A nanobody on the strand face of a DUF1934 domain

The nanobody covers one face of a β-sheet on the target, a DUF1934 domain-containing protein. Greasy and aromatic side chains make up much of that face, with polar and charged residues scattered among them, and flexible loops form its rim. A binder therefore has two jobs here: to fill the greasy middle, and to satisfy the polar groups around it. The structures and the effects on binding described below were all computed, and no experiment has tested them.

Target sequence: MTSQEIEIEWVSRIPGSRSPLRMSLRGRLKEGTDGFYLTYRAEGASQYIIKFTKGEALIRRRGQYPLRQPLKLGKSLHGKLGTPSGNLATEAAAESITATWSPESGSGAAGLVYRLNIQGEDAGTFRITWSFMRL
Starting nanobody: EVQLVESGGGLVQAGGSLGLSCSASGLIFRFYWMGWYRQAPGKQREFVARILNDGSTDYADTVKGRFTISRDNAKNTVYLQMNSLKPEDTAVYYCSSEIVFQPPYWGQGTLVTVSS

Modelled complex:
């Protein structure tokens, strides 16, 4: 399957904030057998590769601070964040995972709601959405 | 409301020193990576320094040995001590905060001018 160039609106809400943080990015979408991948670069040249399948997501970041965080609806899964002093343990309990892509309209959206633990301490509940359209 | 407020910018002679601070509110500071970026007129924003929530630090090659980043979690504040300043360090300096795989928050910036 070939990848497609897309425009992405990345929106995030953190615990205690009423105002969302928004970023407009360009990236690529690749269809898979039972889901799709988003690939994009954020500030600092880090590359995100995010796989969405039914009820699951896998967030990867390549670069200076690599990240691998699996998410599964209704489960708490361990992740790993690379730092100069070693790997930091993360754990994400997914409360919502949504992902849709319409090849016909060239548009889609994805959303995550998850509770995050960092080094065993509760950091709160986070919400991320992506809205994307074929260029 | 997340707010990052930089202070300490100003005019300084080459070879001099300047300390910047950034006060954060609306977030649980101890979980966040804090950083400094800078943008000179007509140039792209570039990384300067970062301090992780575990205290580890990282610096751009152009500032290593001259700049020191530190944080005070009790005061929700990150600092940038800039020594041996050069005219090339002239820029608007921005505070940033980020957590795991969220987009970063940005401050409004503080201008640092280094005269020859």
């Amino acid at each position: 399957m070939t990848s497609q160039e897309i425009e992405i609106e990345w929106v995030s809400r953190i615990p205690g904030s009423r105002s969302p943080l928004r970023m407009s990015l360009r990236g690529r979408l690749k269809e898979g057998t039972d889901g799709f991948y988003l690939t994009y670069r954020a500030e600092g040249a880090s590359q995100y590769i995010i796989k969405f399948t039914k009820g699951e997501a896998l967030i990867r970041r390549r670069g200076q601070y690599p990240l691998r965080q699996p998410l599964k609806l209704g489960k708490s899964l361990h992740g790993k964040l690379g730092t100069p002093s070693g790997n930091l343990a993360t754990e994400a309990a997914a409360e919502s995972i949504t992902a849709t892509w319409s090849p016909e309209s060239g548009s889609g959206a994805a959303g995550l709601v998850y509770r995050l633990n960092i080094q065993g301490e509760d950091a709160g509940t986070f919400r991320i959405t992506w809205s994307f359209m074929r260029l | 409301e997340v707010q990052l407020v930089e202070s300490g910018g100003g005019l300084v002679q080459a070879g001099g020193s300047l300390g910047l601070s950034c006060s954060a509110s609306g977030l649980i500071f101890r979980f966040y990576w804090m950083g400094w970026y800078r943008q000179a007129p007509g140039k792209q924003r570039e990384f300067v320094a970062r301090i992780l929530n575990d205290g580890s630090t990282d610096y751009a090659d152009t500032v290593k040995g001259r700049f020191t980043i530190s944080r005070d979690n009790a005061k929700n504040t990150v600092y940038l001590q800039m020594n041996s300043l050069k005219p090339e360090d002239t820029a608007v300096y921005y505070c940033s905060s980020e957590i795991v795989f969220q987009p970063p928050y940005w401050g409004q910036g503080t201008l640092v001018t280094v005269s020859s």

Residues are numbered sequentially along each chain as shown, not by an antibody scheme. In the starting model, the third CDR loop of the binder lay over the sheet. Its Phe101 sat among the target's Ile59, Leu67, Gln69, Tyr114 and Ile128, and its Pro103 rested on the target's Trp10, Ser12 and Leu21. The first two CDR loops worked nearer the rim, where binder Arg30 formed a salt bridge with target Glu121 and binder Asp54 and Ser56 hydrogen-bonded to target Ser85. Each design below altered the working design, meaning the best one so far, and replaced it only if binding was predicted to improve.

The first design carried D58M, in the second CDR loop. The change was expected to hurt, so Asp58 stayed. Asp58 had hydrogen-bonded to the target's Gln64 and Tyr65, whereas Met58 only lay against the same two residues. Methionine's side chain has no charge and is a poor hydrogen-bonding partner, which probably explains the loss at this polar spot.

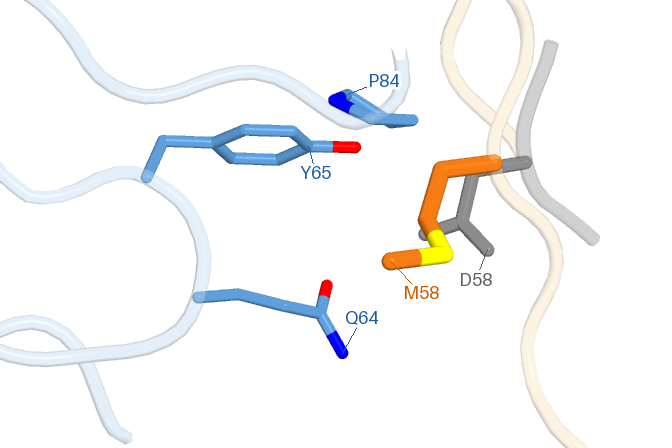
Close-up of D58M, with the old side chain in gray, the new one in orange and the target's Gln64, Tyr65 and Pro84 in blue. Throughout, dashed lines are the polar contacts of just the one model drawn; the text counts only contacts that most of the models share.

The next design combined D54Q in the second loop with V100S and F101I in the third. Together they were expected to hurt badly, and the working design stood. Asp54 had hydrogen-bonded to target Ser85, Val100 had touched Leu67, Leu116 and Ile118 while its backbone bonded to Arg61, and Phe101 had filled the greasy patch. The model of the new complex was too uncertain to show what replaced these contacts. Putting a polar serine among greasy neighbors may have contributed, but the three effects can't be separated.

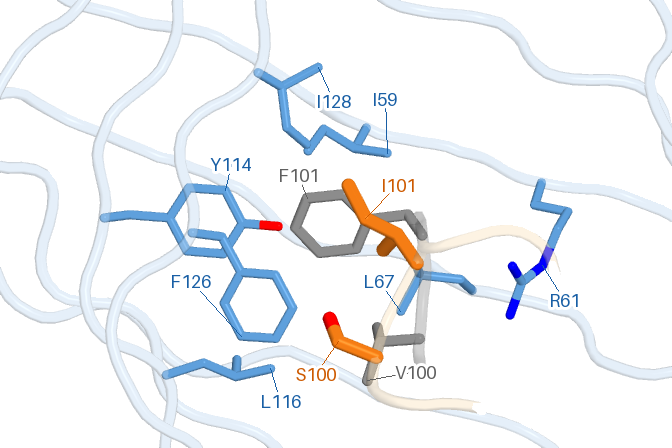
Close-up of F101I and V100S near the target's Ile59, Arg61, Leu67, Tyr114, Leu116, Phe126 and Ile128.

Y32V, D54E and Y105S came next, one in each CDR loop. This set, too, was expected to hurt badly and was dropped. Tyr32 and Tyr105 had both packed against the target's Ile14, Tyr105 had also reached Leu21, and Asp54 had held Ser85. No reliable placement came out of the modeling, so the fate of those contacts is unknown. Both tyrosines gave way to smaller side chains without an aromatic ring, a likely handicap, though no single change can be blamed.

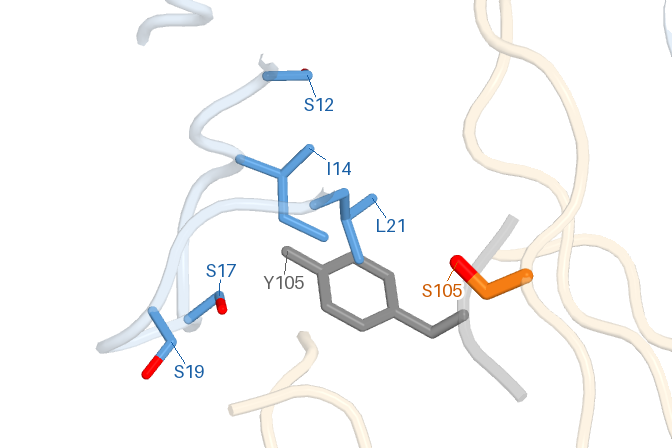
Close-up of Y105S near the target's Ser12, Ile14, Ser17, Ser19 and Leu21.

V100P was then tried alone in the third loop. It was expected to hurt, and Val100 was retained. The valine had packed on target Leu67, Leu116 and Ile118, and its backbone had hydrogen-bonded to Arg61. Pro100 made only faint contact with Leu67, Leu81 and Tyr114. Nearby, Phe101 lost Ile128 and Pro103 lost Ser12. Proline has no backbone N–H to offer and is rigid, so the loop may have settled less well in this setting.

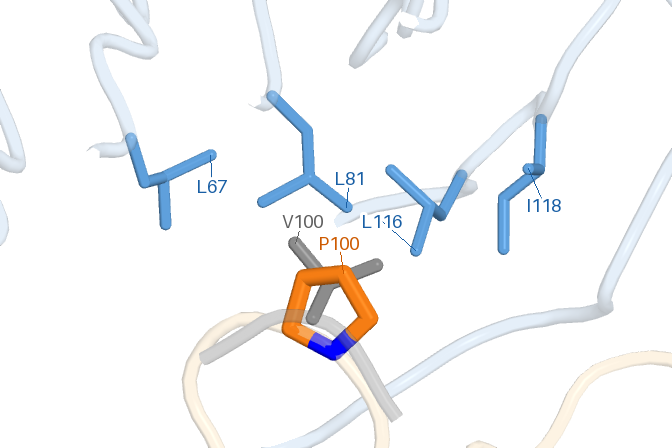
Close-up of V100P near the target's Leu67, Leu81, Leu116 and Ile118.

F101V altered the residue at the center of the third loop's greasy contacts. It was expected to hurt badly, and Phe101 remained in place. The phenylalanine had touched Ile59, Leu67, Gln69, Tyr114 and Ile128 of the target; the valine design gave no dependable model to compare. Valine is much smaller than phenylalanine, so it probably left part of this patch unfilled.

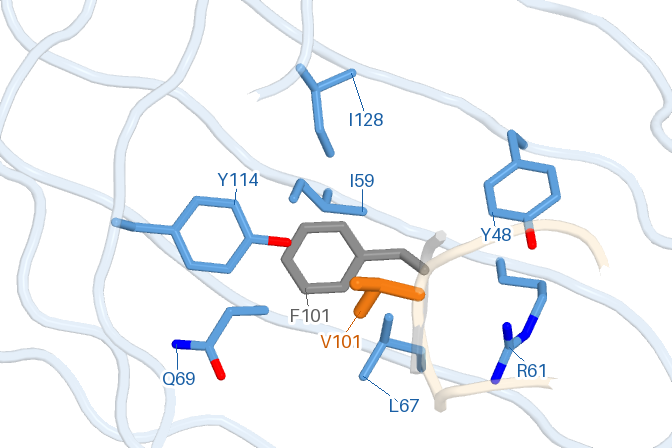
Close-up of F101V near the target's Tyr48, Ile59, Arg61, Leu67, Gln69, Tyr114 and Ile128.

W33E in the first loop was joined by F101I and P103H in the third. The trio was expected to hurt badly and went no further. Trp33 had lain against target Tyr65, Leu81 and Thr83, Phe101 had occupied the greasy patch, and Pro103 had covered Trp10, Ser12 and Leu21. The new pose could not be trusted, so the replacement contacts are unknown. Trading a large aromatic ring for a charged glutamate beside Leu81 looks unfavorable, but the blame can't be divided among the three.

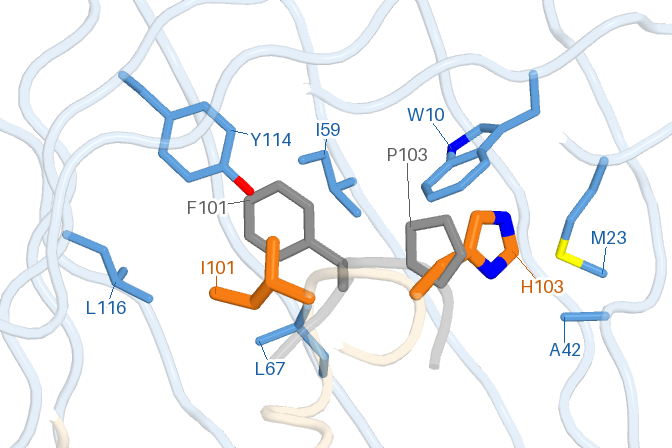
Close-up of F101I and P103H near the target's Trp10, Met23, Ala42, Ile59, Leu67, Tyr114 and Leu116.

F101L returned to the same central position, this time by itself. It was expected to help, and Leu101 was carried forward. The leucine kept the phenylalanine's contacts with Ile59, Leu67, Gln69 and Tyr114, giving up Ile128 for Leu116. Elsewhere the picture was mixed: binder Arg45 now reached Glu43 and Val2 reached Leu21, while hydrogen bonds from Glu1 to Ser19, Asp54 to Ser85 and the backbone of residue 100 to Arg61 disappeared. Leucine is greasy and larger than valine, so it may suit the patch better, but the contacts alone don't settle why it surpassed phenylalanine.

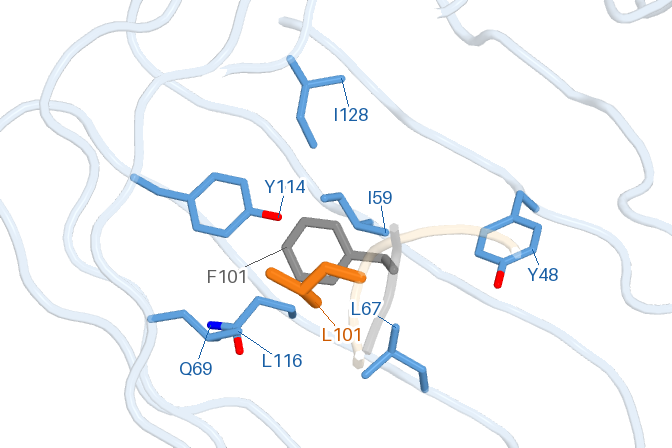
Close-up of F101L near the target's Tyr48, Ile59, Leu67, Gln69, Tyr114, Leu116 and Ile128.

P103L followed, two residues further along the loop. This change was also expected to help, and it joined the working design. Pro103 had by then come to rest on target Trp10, Met23 and Tyr48. Leu103 held all three and added Leu25 and Tyr40, although Val100 lost Ile118 and Leu101 lost Leu67 and Leu116. A longer, more flexible greasy side chain probably covered more of this part of the sheet.

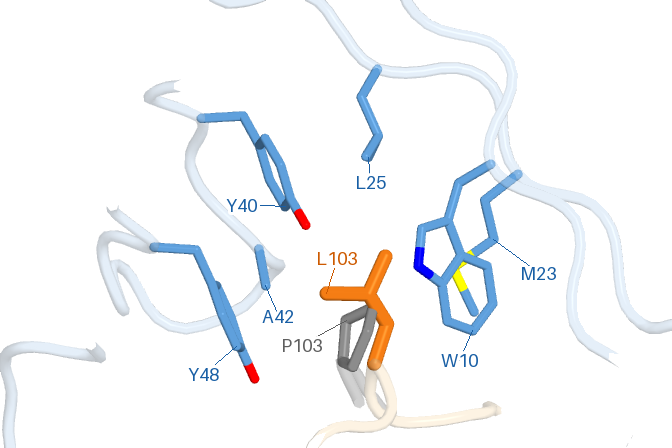
Close-up of P103L near the target's Trp10, Met23, Leu25, Tyr40, Ala42 and Tyr48.

N53Y turned to the second loop, where Asn53 had only grazed target Ile118 and Gln119. It was expected to hurt, so the asparagine stayed. That is not what its own contacts would suggest, since Tyr53 packed on both residues and on Leu88 as well. Trp33 lost Thr83 and Asp58 lost Pro84, but whether those small losses account for the result is unclear.

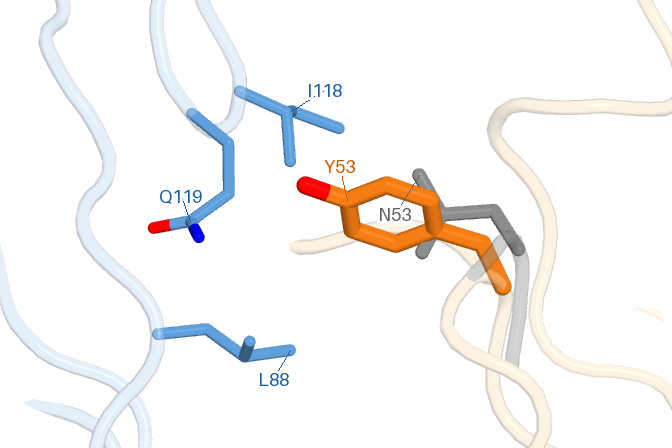
Close-up of N53Y near the target's Leu88, Ile118 and Gln119.

N53L tested a greasy side chain at the same position. It, too, was expected to hurt and was not kept. Leu53 made only slight contact with target Leu88 and Ile118, while binder Arg45 lost Glu43 and Asp58 lost Pro84. A greasy side chain that stays largely uncovered gains little, which may be the trouble here.

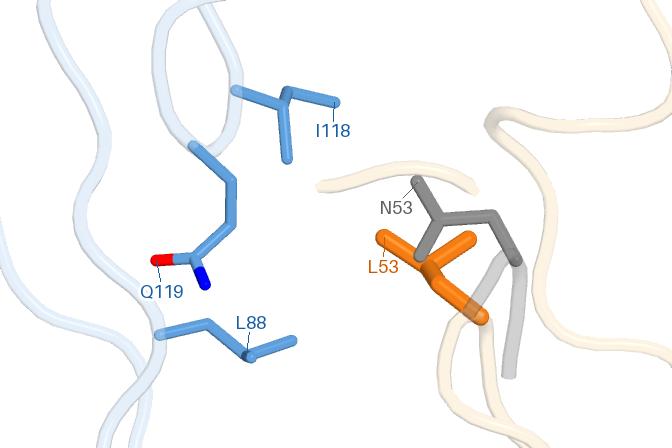
Close-up of N53L near the target's Leu88, Ile118 and Gln119.

F31L in the first loop was combined with V100E and P104W in the third. The combination was expected to hurt badly, leaving the working design as it was. Phe31 had packed on target Ile118, Glu121 and Ala123, Val100 on Leu67, Thr90 and Leu116, and Pro104 had lightly met Met23, Ala42 and Tyr48. No credible model emerged for the new side chains. A charged glutamate facing Leu67 and Leu116 is a plausible problem, though the other two changes may share in it.

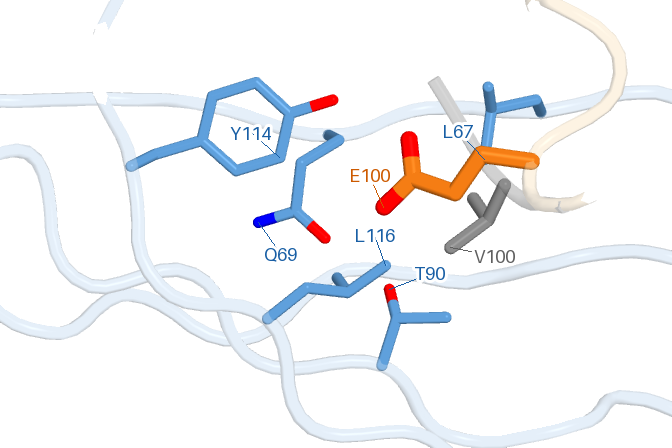
Close-up of V100E near the target's Leu67, Gln69, Thr90, Tyr114 and Leu116.

R30P and F31L in the first loop were paired with R50N in the second. Once more the outcome was expected to hurt badly, and none of the three was adopted. Arg30 had formed the salt bridge with target Glu121, Phe31 had packed beside it, and Arg50 had lain on Tyr65. The modeled pose was too doubtful to read. Proline has no charge with which to answer Glu121, a probable cost, but its share of the result can't be isolated.

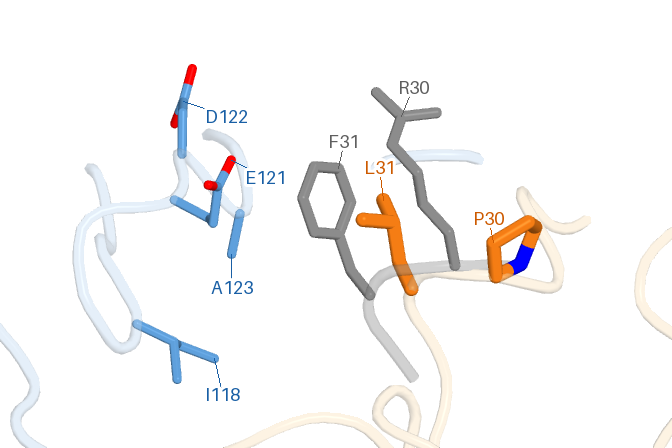
Close-up of F31L and R30P near the target's Ile118, Glu121, Asp122 and Ala123.

R50E, N53Y and V100P were then introduced together. The set was expected to help, and all three entered the working design. Glu50 kept its packing on target Tyr65 and added a hydrogen bond to it. Tyr53 packed on Ile118 and Gln119 and hydrogen-bonded to the backbone of Ile118 and to Glu121, bonds it had not made when tried alone. Pro100 exchanged Leu67 and Leu116 for Ile118 while keeping Thr90, and binder Glu98 gained a hydrogen bond to Tyr48. The added polar bonds may explain the gain. N53Y and V100P had each been expected to hurt alone, in earlier versions of the binder, so the benefit belongs to the group.

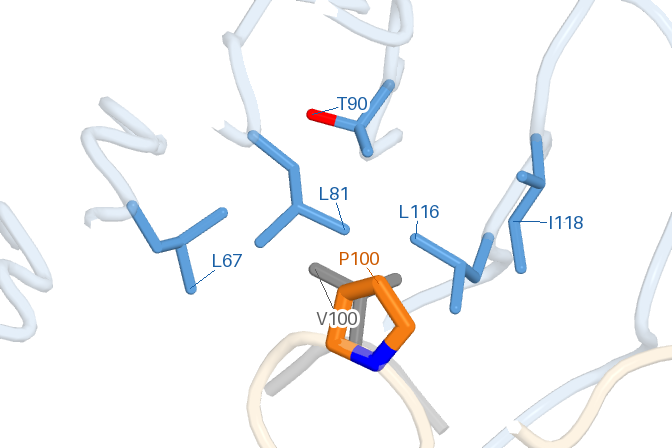
Close-up of V100P near the target's Leu67, Leu81, Thr90, Leu116 and Ile118.

L101M went back to the center of the third loop. It was expected to make no real difference, and Leu101 was kept. Met101 still touched Ile59, Gln69 and Tyr114 but exchanged Leu67 for Leu71. Around it, Asp58 lost its hydrogen bond to Tyr65 while Leu52 gained Pro84. Both side chains are greasy and similar in size, which fits the near tie.

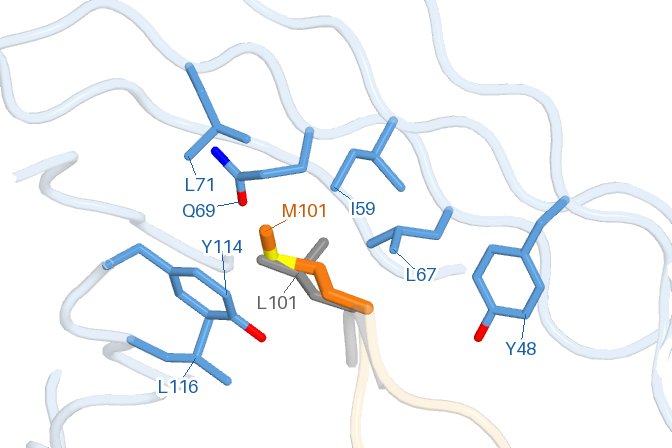
Close-up of L101M near the target's Tyr48, Ile59, Leu67, Gln69, Leu71, Tyr114 and Leu116.

L103P restored the original proline in the newer setting. It was expected to hurt badly, so Leu103 stayed. Pro103 kept Trp10 and Met23 but lost Leu25, Tyr40 and Tyr48, and in the second loop Glu50 and Leu52 no longer packed on Tyr65. The smaller, stiffer proline probably covered too little of the greasy surface.

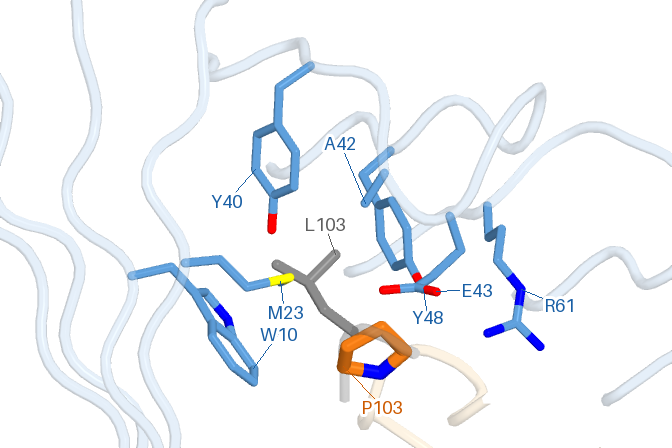
Close-up of L103P near the target's Trp10, Met23, Tyr40, Ala42, Glu43, Tyr48 and Arg61.

L101Q placed a polar side chain at the central position. It was expected to hurt, and the leucine was retained. Gln101 kept all four of leucine's contacts and even hydrogen-bonded to target Gln69, while Leu52 lost Tyr65. The likely drawback is burying a polar group among mostly greasy neighbors, a cost that one new bond may not repay.

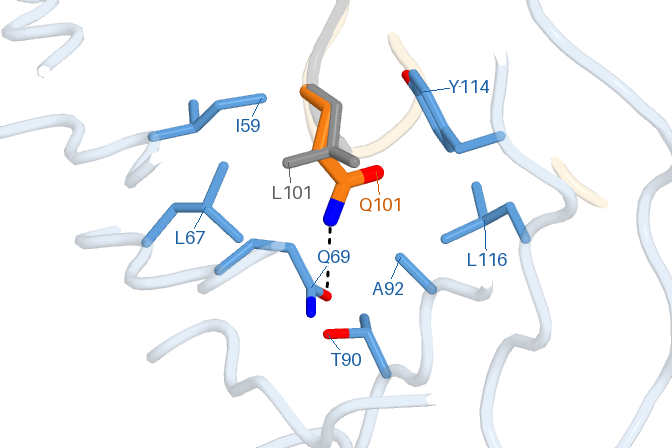
Close-up of L101Q near the target's Ile59, Leu67, Gln69, Thr90, Ala92, Tyr114 and Leu116.

The best design overall was therefore the one carrying R50E, N53Y, V100P, F101L and P103L, and it was predicted to bind far better than the starting nanobody.

Final nanobody: EVQLVESGGGLVQAGGSLGLSCSASGLIFRFYWMGWYRQAPGKQREFVAEILYDGSTDYADTVKGRFTISRDNAKNTVYLQMNSLKPEDTAVYYCSSEIPLQLPYWGQGTLVTVSS

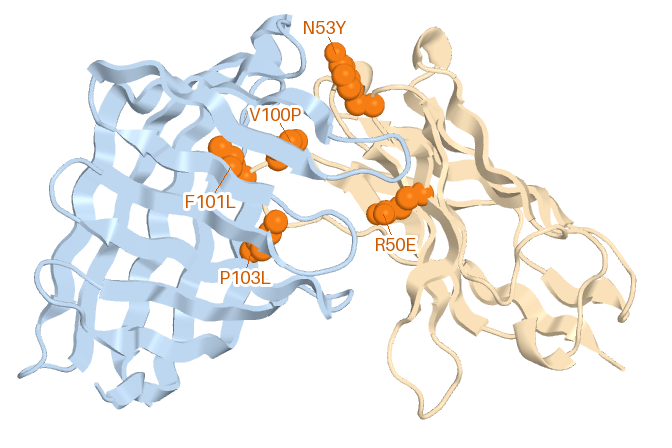
The whole final complex, with the target in pale blue, the binder in pale orange and the side chains that differ from the start shown as orange spheres.

The predictions favor a binder whose third loop presses greasy side chains into the middle of the sheet. Position 101 wants a mid-sized, flexible one: leucine was preferred to phenylalanine, methionine was about as good, and valine and glutamine were worse. Isoleucine appeared only in failed combinations, so it was never judged alone. Position 103 favors leucine over proline, a preference seen in both directions, for contact with target Trp10, Met23, Leu25, Tyr40 and Tyr48.

Around that center, polar partners matter. Aspartate at 58 was favored over methionine, opposite target Gln64 and Tyr65. Arg30 faces Glu121, and Glu98 faces Arg61 and Tyr48, so keeping those charges matched seems sensible, although Glu98 was never varied and Arg30 only alongside other changes. The same caution covers Phe31, Tyr32, Trp33, Asp54 and Tyr105, whose replacements failed only in groups.

Positions 50, 53 and 100 call for the most care. Glutamate, tyrosine and proline there were favored as a set, yet tyrosine at 53 and proline at 100 were each unfavorable alone in earlier versions. They are best moved together. What to avoid, on these predictions, is a side chain too small or too polar at the greasy center, or the loss of a hydrogen-bonding group at the rim with nothing to replace it.